# Mutating a minibinder against a universal stress protein family protein

The target was a universal stress protein family protein, possibly a single domain of it.

Target sequence: MKEGSAMTPLPSHPRRDRAPRLARAGLVRPVAAVLTDRIDDLAVAETAARMALPRRVPLLLIAVMPPDIHRQGDGPLSAPLRAVLARVMPRIGPHATGYIPEVFHLPSGRGSRLAAAGELLALAARHRAPDVVAARSGPEGLDAFTLIEAASLRGGQSVHTVAPAAWVPLRSPSP

Starting minibinder: GFDPEALIYPFKDENGKTMLQLFAVLTDKETGESVILKKPNPAEEVTEEDIKAHIEKSIALLDQ

Folding the sequences together gives this model.
Amino acid sequence: MKEGSAMTPLPSHPRRDRAPRLARAGLVRPVAAVLTDRIDDLAVAETAARMALPRRVPLLLIAVMPPDIHRQGDGPLSAPLRAVLARVMPRIGPHATGYIPEVFHLPSGRGSRLAAAGELLALAARHRAPDVVAARSGPEGLDAFTLIEAASLRGGQSVHTVAPAAWVPLRSPSP
Amino acid sequence: GFDPEALIYPFKDENGKTMLQLFAVLTDKETGESVILKKPNPAEEVTEEDIKAHIEKSIALLDQ
């Protein structure tokens, strides 16, 4: 008995499936960098870039912003996000293949002490970012210990902490 | 569709020479999500044609 009409489904135009497009552009499995508008942002971004470079994966740049209490939302590449990029991109730009910028607004109300961390890690998980780099200190609810605890409860992500920036003596310009 | 933008940042190479990095910033008009793609080879200068070419290549990679 022969089946002469077995049809293999043809691939459709997968406009909503971003995984193949992102893979060709090198924008899959990013290393996430949690940027909180603090001096440690450079060290966080550099650590994330050093993790990403040998794996040839992009950076997910999560800019933490104050609560969006007016629900205005930021347009594409808002001014606060551009300010964060301007500080870190000159340092890390040579070292990464691509970047996915995101804005994360802190929750405006009282939630559990893990709520902000959980939401931030969910954002990273939406981008399939298994590694999240953060400074030891941060805004309330987003310090490294809170992020590590939230990641342990979620599973599937690792939080990498960056030591505080080393103190450097002020000096006159010299050779 | 995407709303394209270019970002250009200087850096010093290993010889101390100032080079320019060209980035295509592509924002999805429907979702508002952005991605940033680096031109692989930095250059001492970036022309309008360089920007156009990199943006077009970057969009083509995302739309394949």

All structures and changes in binding described here were predicted by computation, not measured.

## 1. Gln21Tyr, Ile59Val and Leu61Phe

Together, the binder mutations Gln21Tyr, Ile59Val and Leu61Phe were predicted to be helpful. On the binder's second strand, Gln21 had only grazed target Pro90, Gly93 and Pro94, whereas tyrosine packed against them. In the binder's helix, Phe61 kept leucine's contact with target Ala25 and also reached Leu27, which binder Val35 and Leu37 no longer packed against. Position 59 made no steady target contact in either form. The flat rings plausibly suited these nonpolar patches, though no single mutation could be credited. This became the working design.

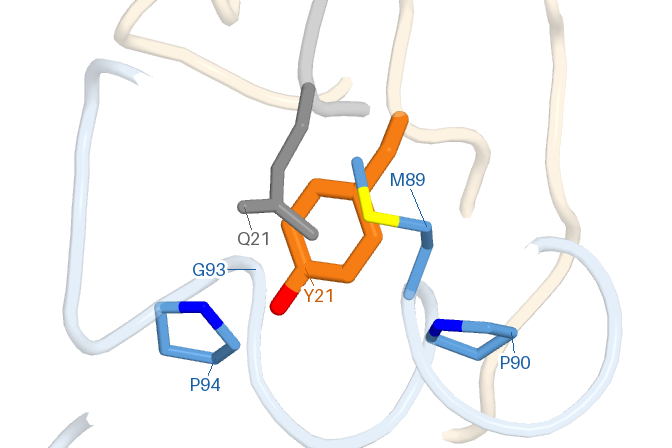
Gln21Tyr beside target Met89, Pro90, Gly93 and Pro94, with the old side chain gray, the new one orange and target residues blue. Throughout, dashed lines are the polar contacts of just the one model drawn; some don't hold up in repeat predictions, and the text doesn't count them.

## 2. Val25Phe

Computed binding went up sharply with Val25Phe. This second-strand valine had packed only against target Leu77; phenylalanine also reached Pro76, Leu81, Leu85 and Pro101. Binder Ile36 gained packing with target Leu85 as well. The larger ring seemed to fill hydrophobic space that valine had left empty, and the mutation joined the working design.

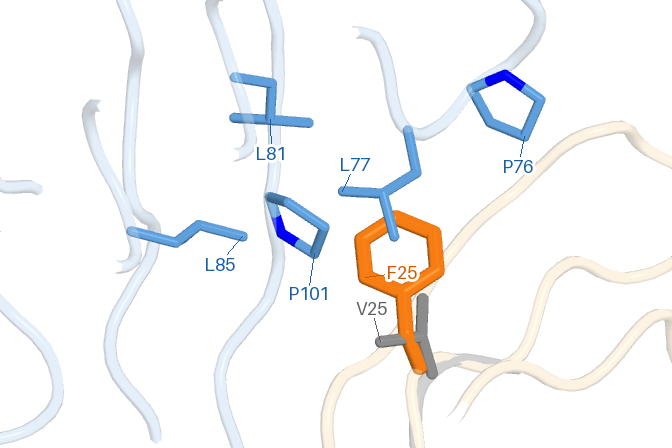
Val25Phe among target Pro76, Leu77, Leu81, Leu85 and Pro101.

## 3. Ile36Val

Ile36Val was predicted to be very harmful. On the binder's third strand, Ile36 had packed against target Leu85, Tyr99 and Pro101 and shared a backbone hydrogen bond with Tyr99. With valine, the binder could not be placed reliably. Removing just a methyl group mattered, suggesting a close fit, so isoleucine stayed.

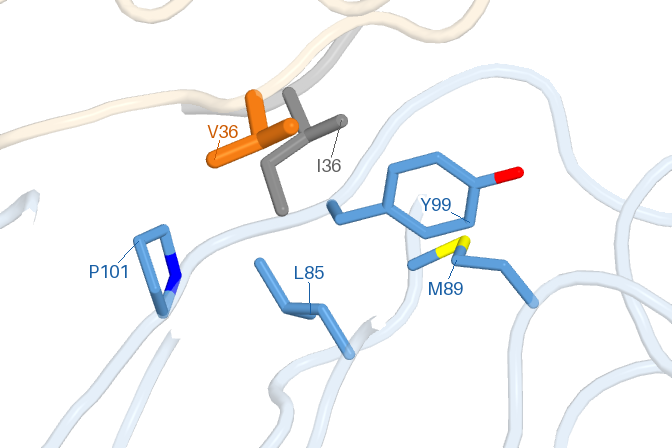
Ile36Val with target Leu85, Met89, Tyr99 and Pro101.

## 4. Glu14Leu, Phe23Leu and Leu37Ile

The combination of Glu14Leu, Phe23Leu and Leu37Ile was expected to hurt badly, and left the arrangement of the complex uncertain. Binder Phe23, on the second strand, had rested against target Met89 and Tyr99. Leu37 had only brushed the target, and loop residue Glu14 had no lasting contact. Losing the ring was a plausible cause, but was not tested alone. The set was dropped.

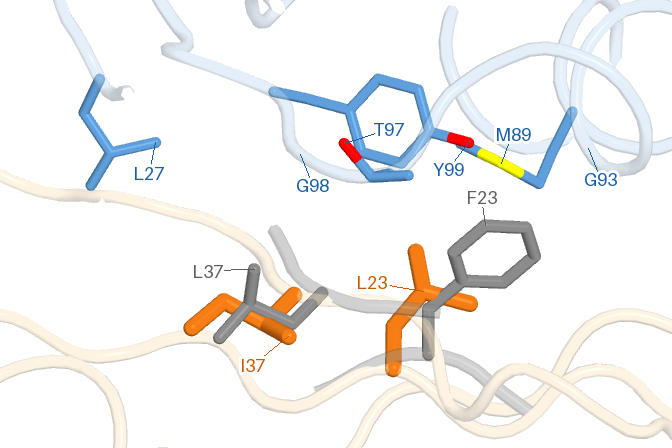
Phe23Leu and Leu37Ile near target Leu27, Met89, Thr97, Gly98 and Tyr99.

## 5. Phe11Trp and Lys38Arg

Phe11Trp with Lys38Arg was predicted to be harmless, but no better. On the first strand, tryptophan packed against target Pro94, where phenylalanine had skimmed Pro90. On the third, arginine kept lysine's hydrogen bonds to the backbone of target Gly93 and Thr97 and added one to Ala96, but lost the packing against Gly93. The new contacts brought no net benefit, and neither mutation was kept.

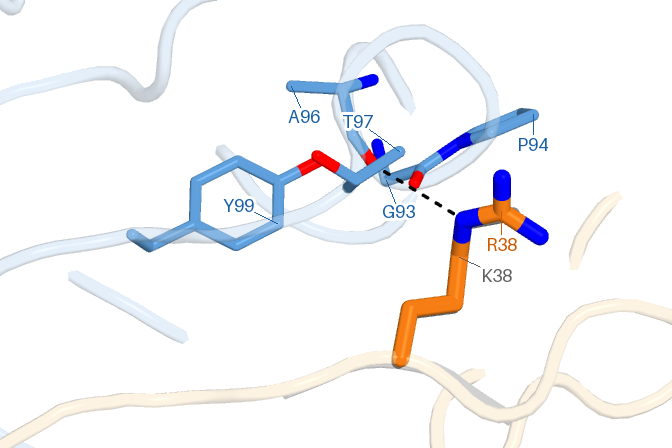
Lys38Arg beside target Gly93, Pro94, Ala96, Thr97 and Tyr99.

## 6. Glu5Asn, Pro10Arg and Ile36Thr

Glu5Asn, Pro10Arg and Ile36Thr together were predicted to destabilize the complex severely, and no dependable model emerged. On the first strand, Glu5 had packed against target Leu77 and formed a salt bridge with Arg82, which neutral asparagine could not replace; Pro10 had hardly met the target. Threonine was also a small, polar substitute at the hydrophobic site of Ile36. With the causes inseparable, all were discarded.

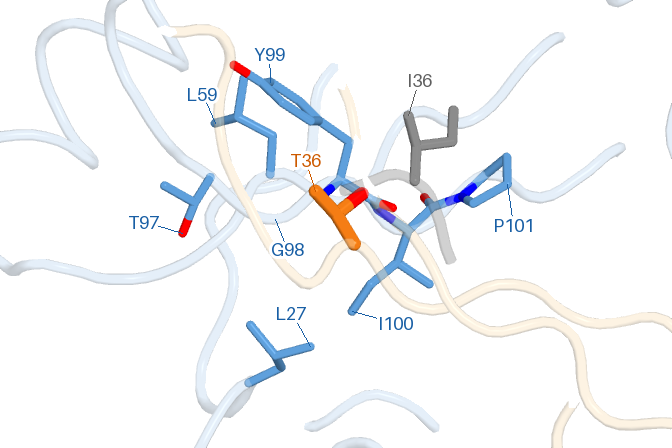
Ile36Thr, overlaid on the earlier design's pose, near target Leu27, Gly98, Tyr99, Ile100 and Pro101.

## 7. Leu7Ile

The predicted effect of Leu7Ile was strongly negative. This first-strand leucine had lightly touched target Leu77, Arg82 and Leu85, while isoleucine held no steady contact. Binder Phe25 also lost its packing with target Leu81, and Ile36 with Leu85. Branching closer to the backbone may have disturbed these neighbors, so leucine was retained.

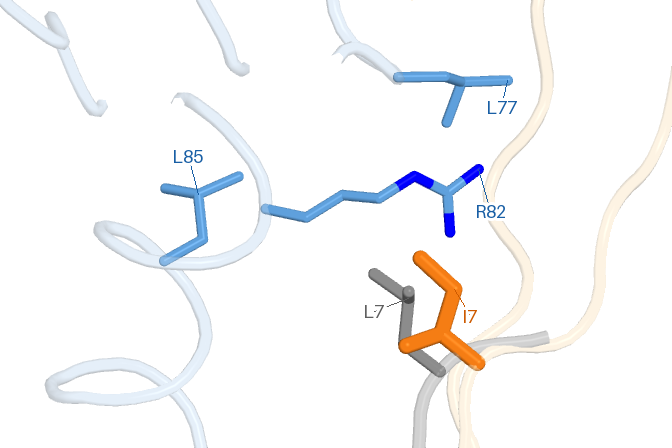
Leu7Ile facing target Leu77, Arg82 and Leu85.

## 8. Pro10Trp and Leu37Ser

Computed binding fell steeply with Pro10Trp and Leu37Ser, and the binder's placement became unreliable. Pro10 had only grazed target Pro90, as Leu37 had Leu27, Thr97 and Gly98. Such faint contacts did not explain the result, and the pair was set aside.

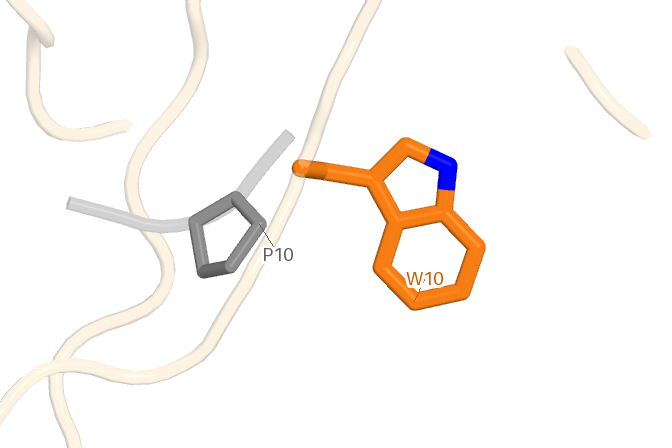
Pro10Trp, overlaid on the earlier design's pose, with no target residue near enough to draw.

## 9. Tyr21Arg

Tyr21Arg was expected to hurt greatly. The binder's tyrosine had lain against target Gly93 and Pro94, and arginine yielded no trustworthy complex. A flexible, charged side chain was probably a poor match for a patch that offered it no opposite charge. Tyrosine remained.

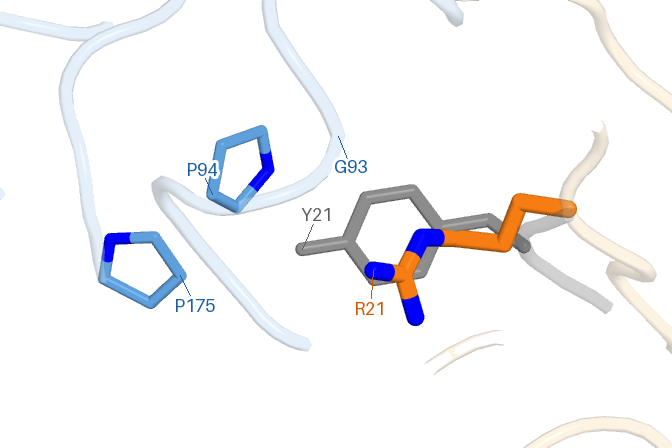
Tyr21Arg, overlaid on the earlier design's pose, near target Gly93, Pro94 and Pro175.

## 10. Phe61Ile

Phe61Ile was predicted to be highly harmful. Isoleucine kept the contact with target Ala25 and added packing and a backbone hydrogen bond with Arg24. Elsewhere, the binder gained contacts with target Arg18, Gly93 and Pro94, but Phe25 lost target Leu81 and Val35 lost Leu22. The ring may have seated the binder in a way that preserved this hydrophobic packing, and it stayed.

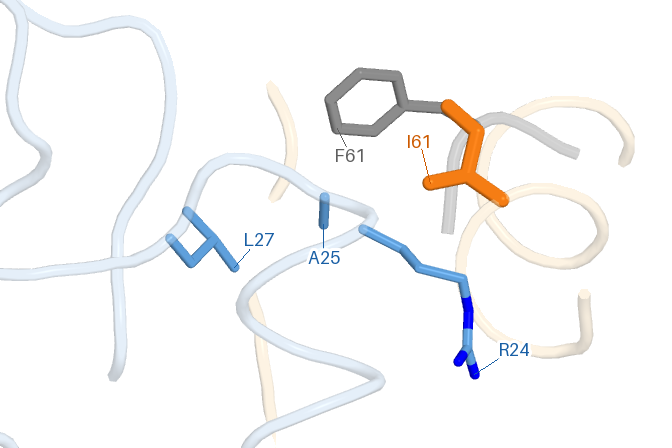
Phe61Ile beside target Arg24, Ala25 and Leu27.

## 11. Lys38Thr

Computed binding was essentially unchanged by Lys38Thr. Threonine gave up lysine's hydrogen bonds with target Gly93 and Thr97 and only brushed Gly93, Ala96 and Tyr99, while binder Phe23 picked up packing against Gly93. Those hydrogen bonds therefore appeared dispensable. The working design kept lysine.

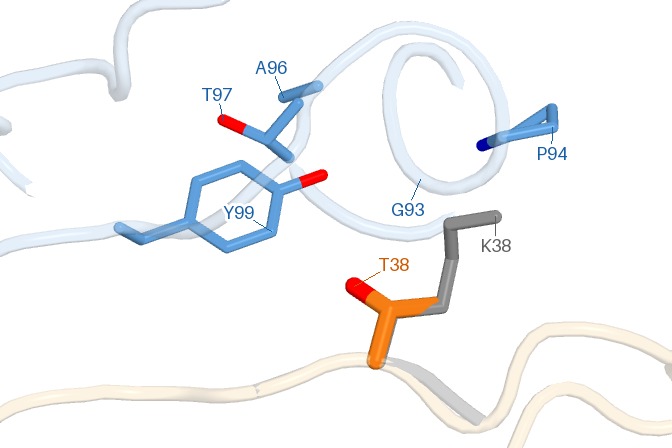
Lys38Thr near target Gly93, Pro94, Ala96, Thr97 and Tyr99.

## 12. Leu7Val and Ile36Val

Pairing Leu7Val with Ile36Val had a large negative predicted effect and left the binding mode unresolved. Both mutations shortened binder side chains that had met target Leu85. Ile36Val alone had already fared as poorly, so the part played by Leu7Val was unknown. Neither was adopted.

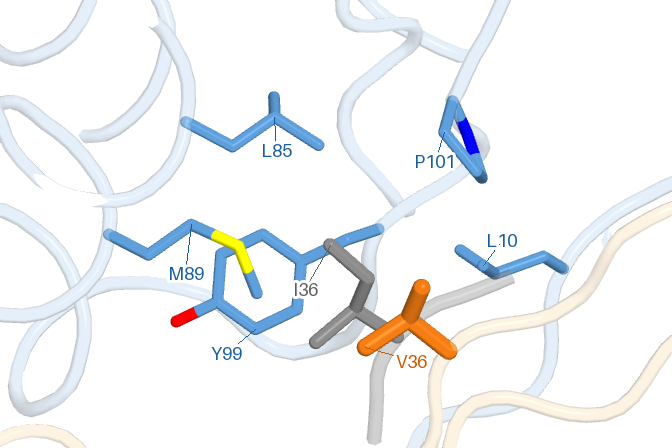
Ile36Val with target Leu10, Leu85, Met89, Tyr99 and Pro101.

## 13. Ile36Trp

Ile36Trp was predicted to destabilize the complex greatly, with no convincing placement of the binder. Tryptophan was probably too bulky for the space that isoleucine occupied against target Leu85, Tyr99 and Pro101. Taken with the valine result, this pointed to a need for a particular size and shape. Ile36 was kept.

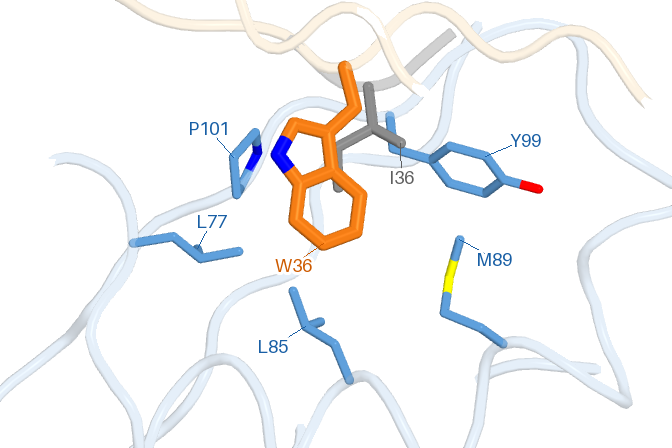
Ile36Trp among target Leu77, Leu85, Met89, Tyr99 and Pro101.

## 14. Phe2Arg

With Phe2Arg, computed binding dropped heavily and the modelled complex became uncertain. Phe2, at the start of the first strand, had packed against target Arg21. An aromatic ring can lie favorably along an arginine, whereas another positive charge would likely repel it. The mutation was not carried forward.

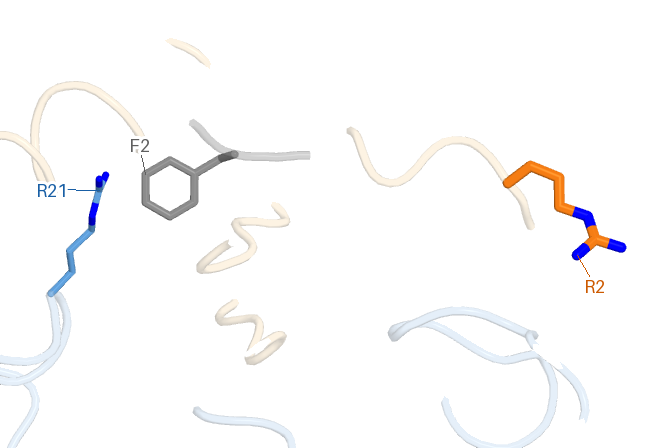
Phe2Arg, overlaid on the earlier design's pose, next to target Arg21.

## 15. Lys38Pro

Lys38Pro was expected to help. Proline abandoned the hydrogen bonds with target Gly93 and Thr97 and packed against Pro94 and Tyr99. Binder Phe23 gained contact with target Gly93, and Glu33 formed a salt bridge with Arg18. Threonine had shed the same hydrogen bonds without benefit, so the gain probably came from the packing or rigidity of proline's ring. Pro38 entered the working design.

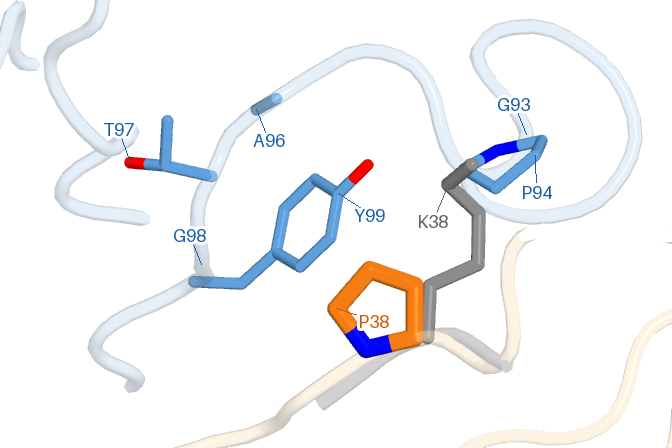
Lys38Pro against target Gly93, Pro94, Thr97 and Tyr99.

## 16. Val35Leu and Ile36Thr

Val35Leu with Ile36Thr was predicted to be very harmful, and gave no credible arrangement of the partners. These third-strand neighbors had packed against different patches: Val35 against target Leu22, and Ile36 against Leu85, Tyr99 and Pro101. The sensitivity of position 36 made threonine the likelier cause, though Leu35 was not tried alone. Both were rejected.

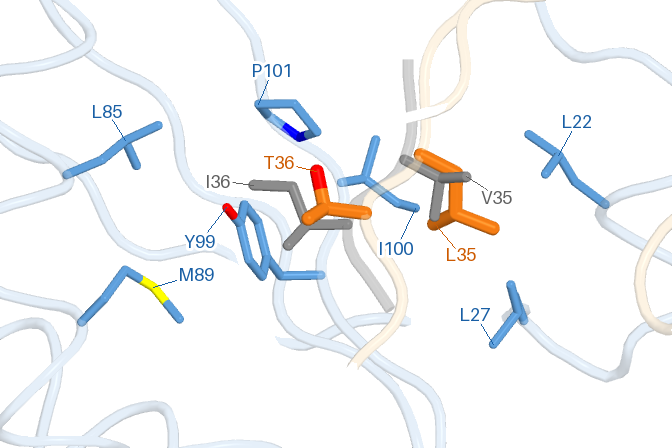
Val35Leu and Ile36Thr near target Leu22, Leu27, Leu85, Tyr99 and Pro101.

## 17. Glu33Ala, Val35Ile and Leu37Phe

The predicted effect of Glu33Ala, Val35Ile and Leu37Phe, all on the third strand, was sharply negative. Ile35 extended beyond target Leu22 to Leu27, Gly98, Tyr99 and Ile100, and Phe37 packed against Leu27. Alanine, however, lost Glu33's packing and salt bridge with target Arg18. Either that loss or crowding by the larger side chains might have been responsible. The working design was unchanged.

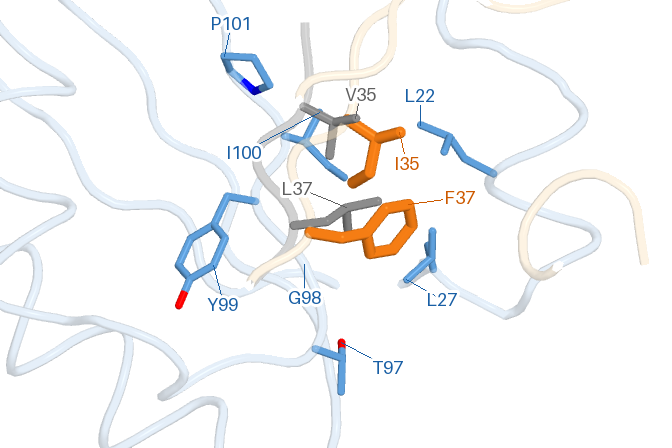
Val35Ile and Leu37Phe near target Leu22, Leu27, Gly98, Tyr99 and Ile100.

## 18. Lys39Asp and Asp63Asn

Computed binding went up with Lys39Asp and Asp63Asn. Loop position 39 only skimmed target Pro94, before and after. At the end of the binder's helix, Asn63 made a hydrogen bond with target Arg21 in place of aspartate's salt bridge. Binder Glu33 lost its salt bridge with target Arg18, and Phe23 its packing with Gly93. These contacts did not account for the gain. Both mutations joined the working design.

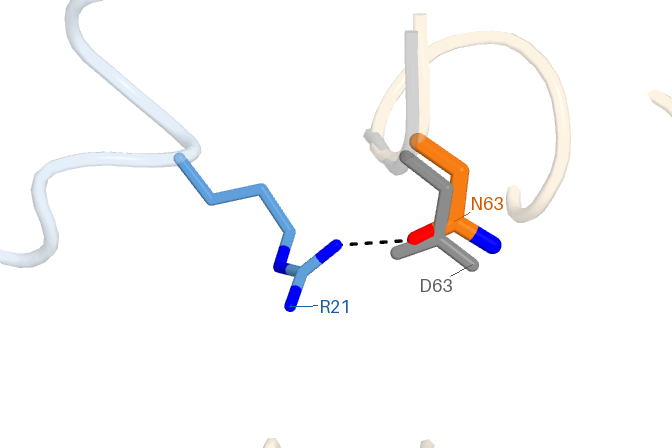
Asp63Asn beside target Arg21.

## 19. Leu62His

Leu62His was expected to hurt substantially. In the binder's helix, leucine had packed against target Arg21, but histidine merely brushed Arg21 and Arg24. Binder Phe2 also lost target Arg21, Phe61 lost Leu27, and Phe23 traded Pro94 for Gly93. The more polar histidine seemed to loosen the packing around the arginine, and leucine was kept.

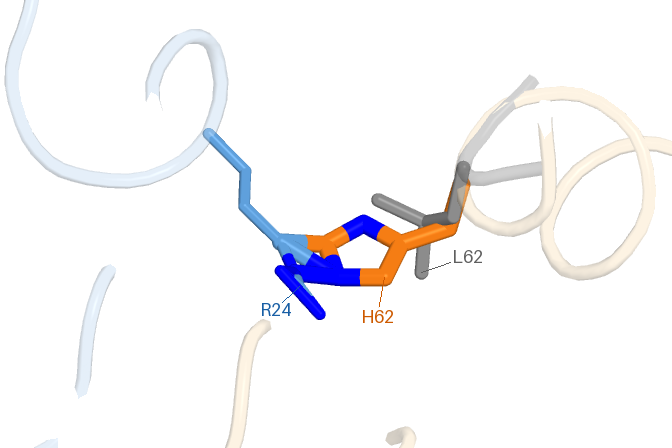
Leu62His near target Arg24, with the old binder overlaid on the new pose.

## The final design

Design 18 was the best overall, carrying Gln21Tyr, Val25Phe, Lys38Pro, Lys39Asp, Ile59Val, Leu61Phe and Asp63Asn. Its interface was modelled with confidence, and its predicted binding was far better than that of the starting minibinder.

Final sequence: GFDPEALIYPFKDENGKTMLYLFAFLTDKETGESVILPDPNPAEEVTEEDIKAHIEKSVAFLNQ

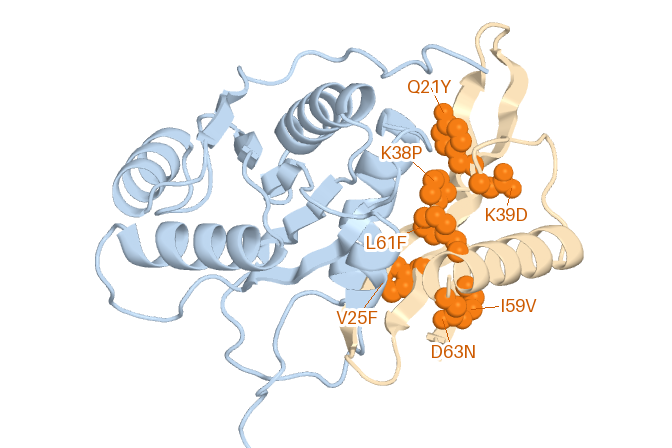
The final complex, with the target pale blue, the binder pale orange and side chains that differ from the start as orange spheres.

## What the predictions favored

The predictions favored closely fitted hydrophobic side chains along the binder's strands. Position 25 preferred phenylalanine against target Pro76, Leu77 and Pro101. Position 36 needed isoleucine against target Leu85, Tyr99 and Pro101, with Leu7 apparently supporting that packing. The target surface from Met89 to Tyr99 suited rings: binder Tyr21 and Pro38, along with Tyr9 and Phe23, whose individual importance was not tested.

Around target Arg21, Ala25 and Leu27, the predictions favored nonpolar packing from binder Phe2, Phe61 and Leu62. Polar contacts were less decisive. Binder Glu5 kept its salt bridge with target Arg82, but the final design did without those to Arg18 and Arg21, and without the hydrogen bonds of Lys38.

The predictions argued against shrinking or enlarging Ile36, putting isoleucine at binder position 7 or 61, arginine at 2 or 21, or histidine at 62. Extra contacts alone did not ensure better computed binding, particularly when existing hydrophobic packing was lost.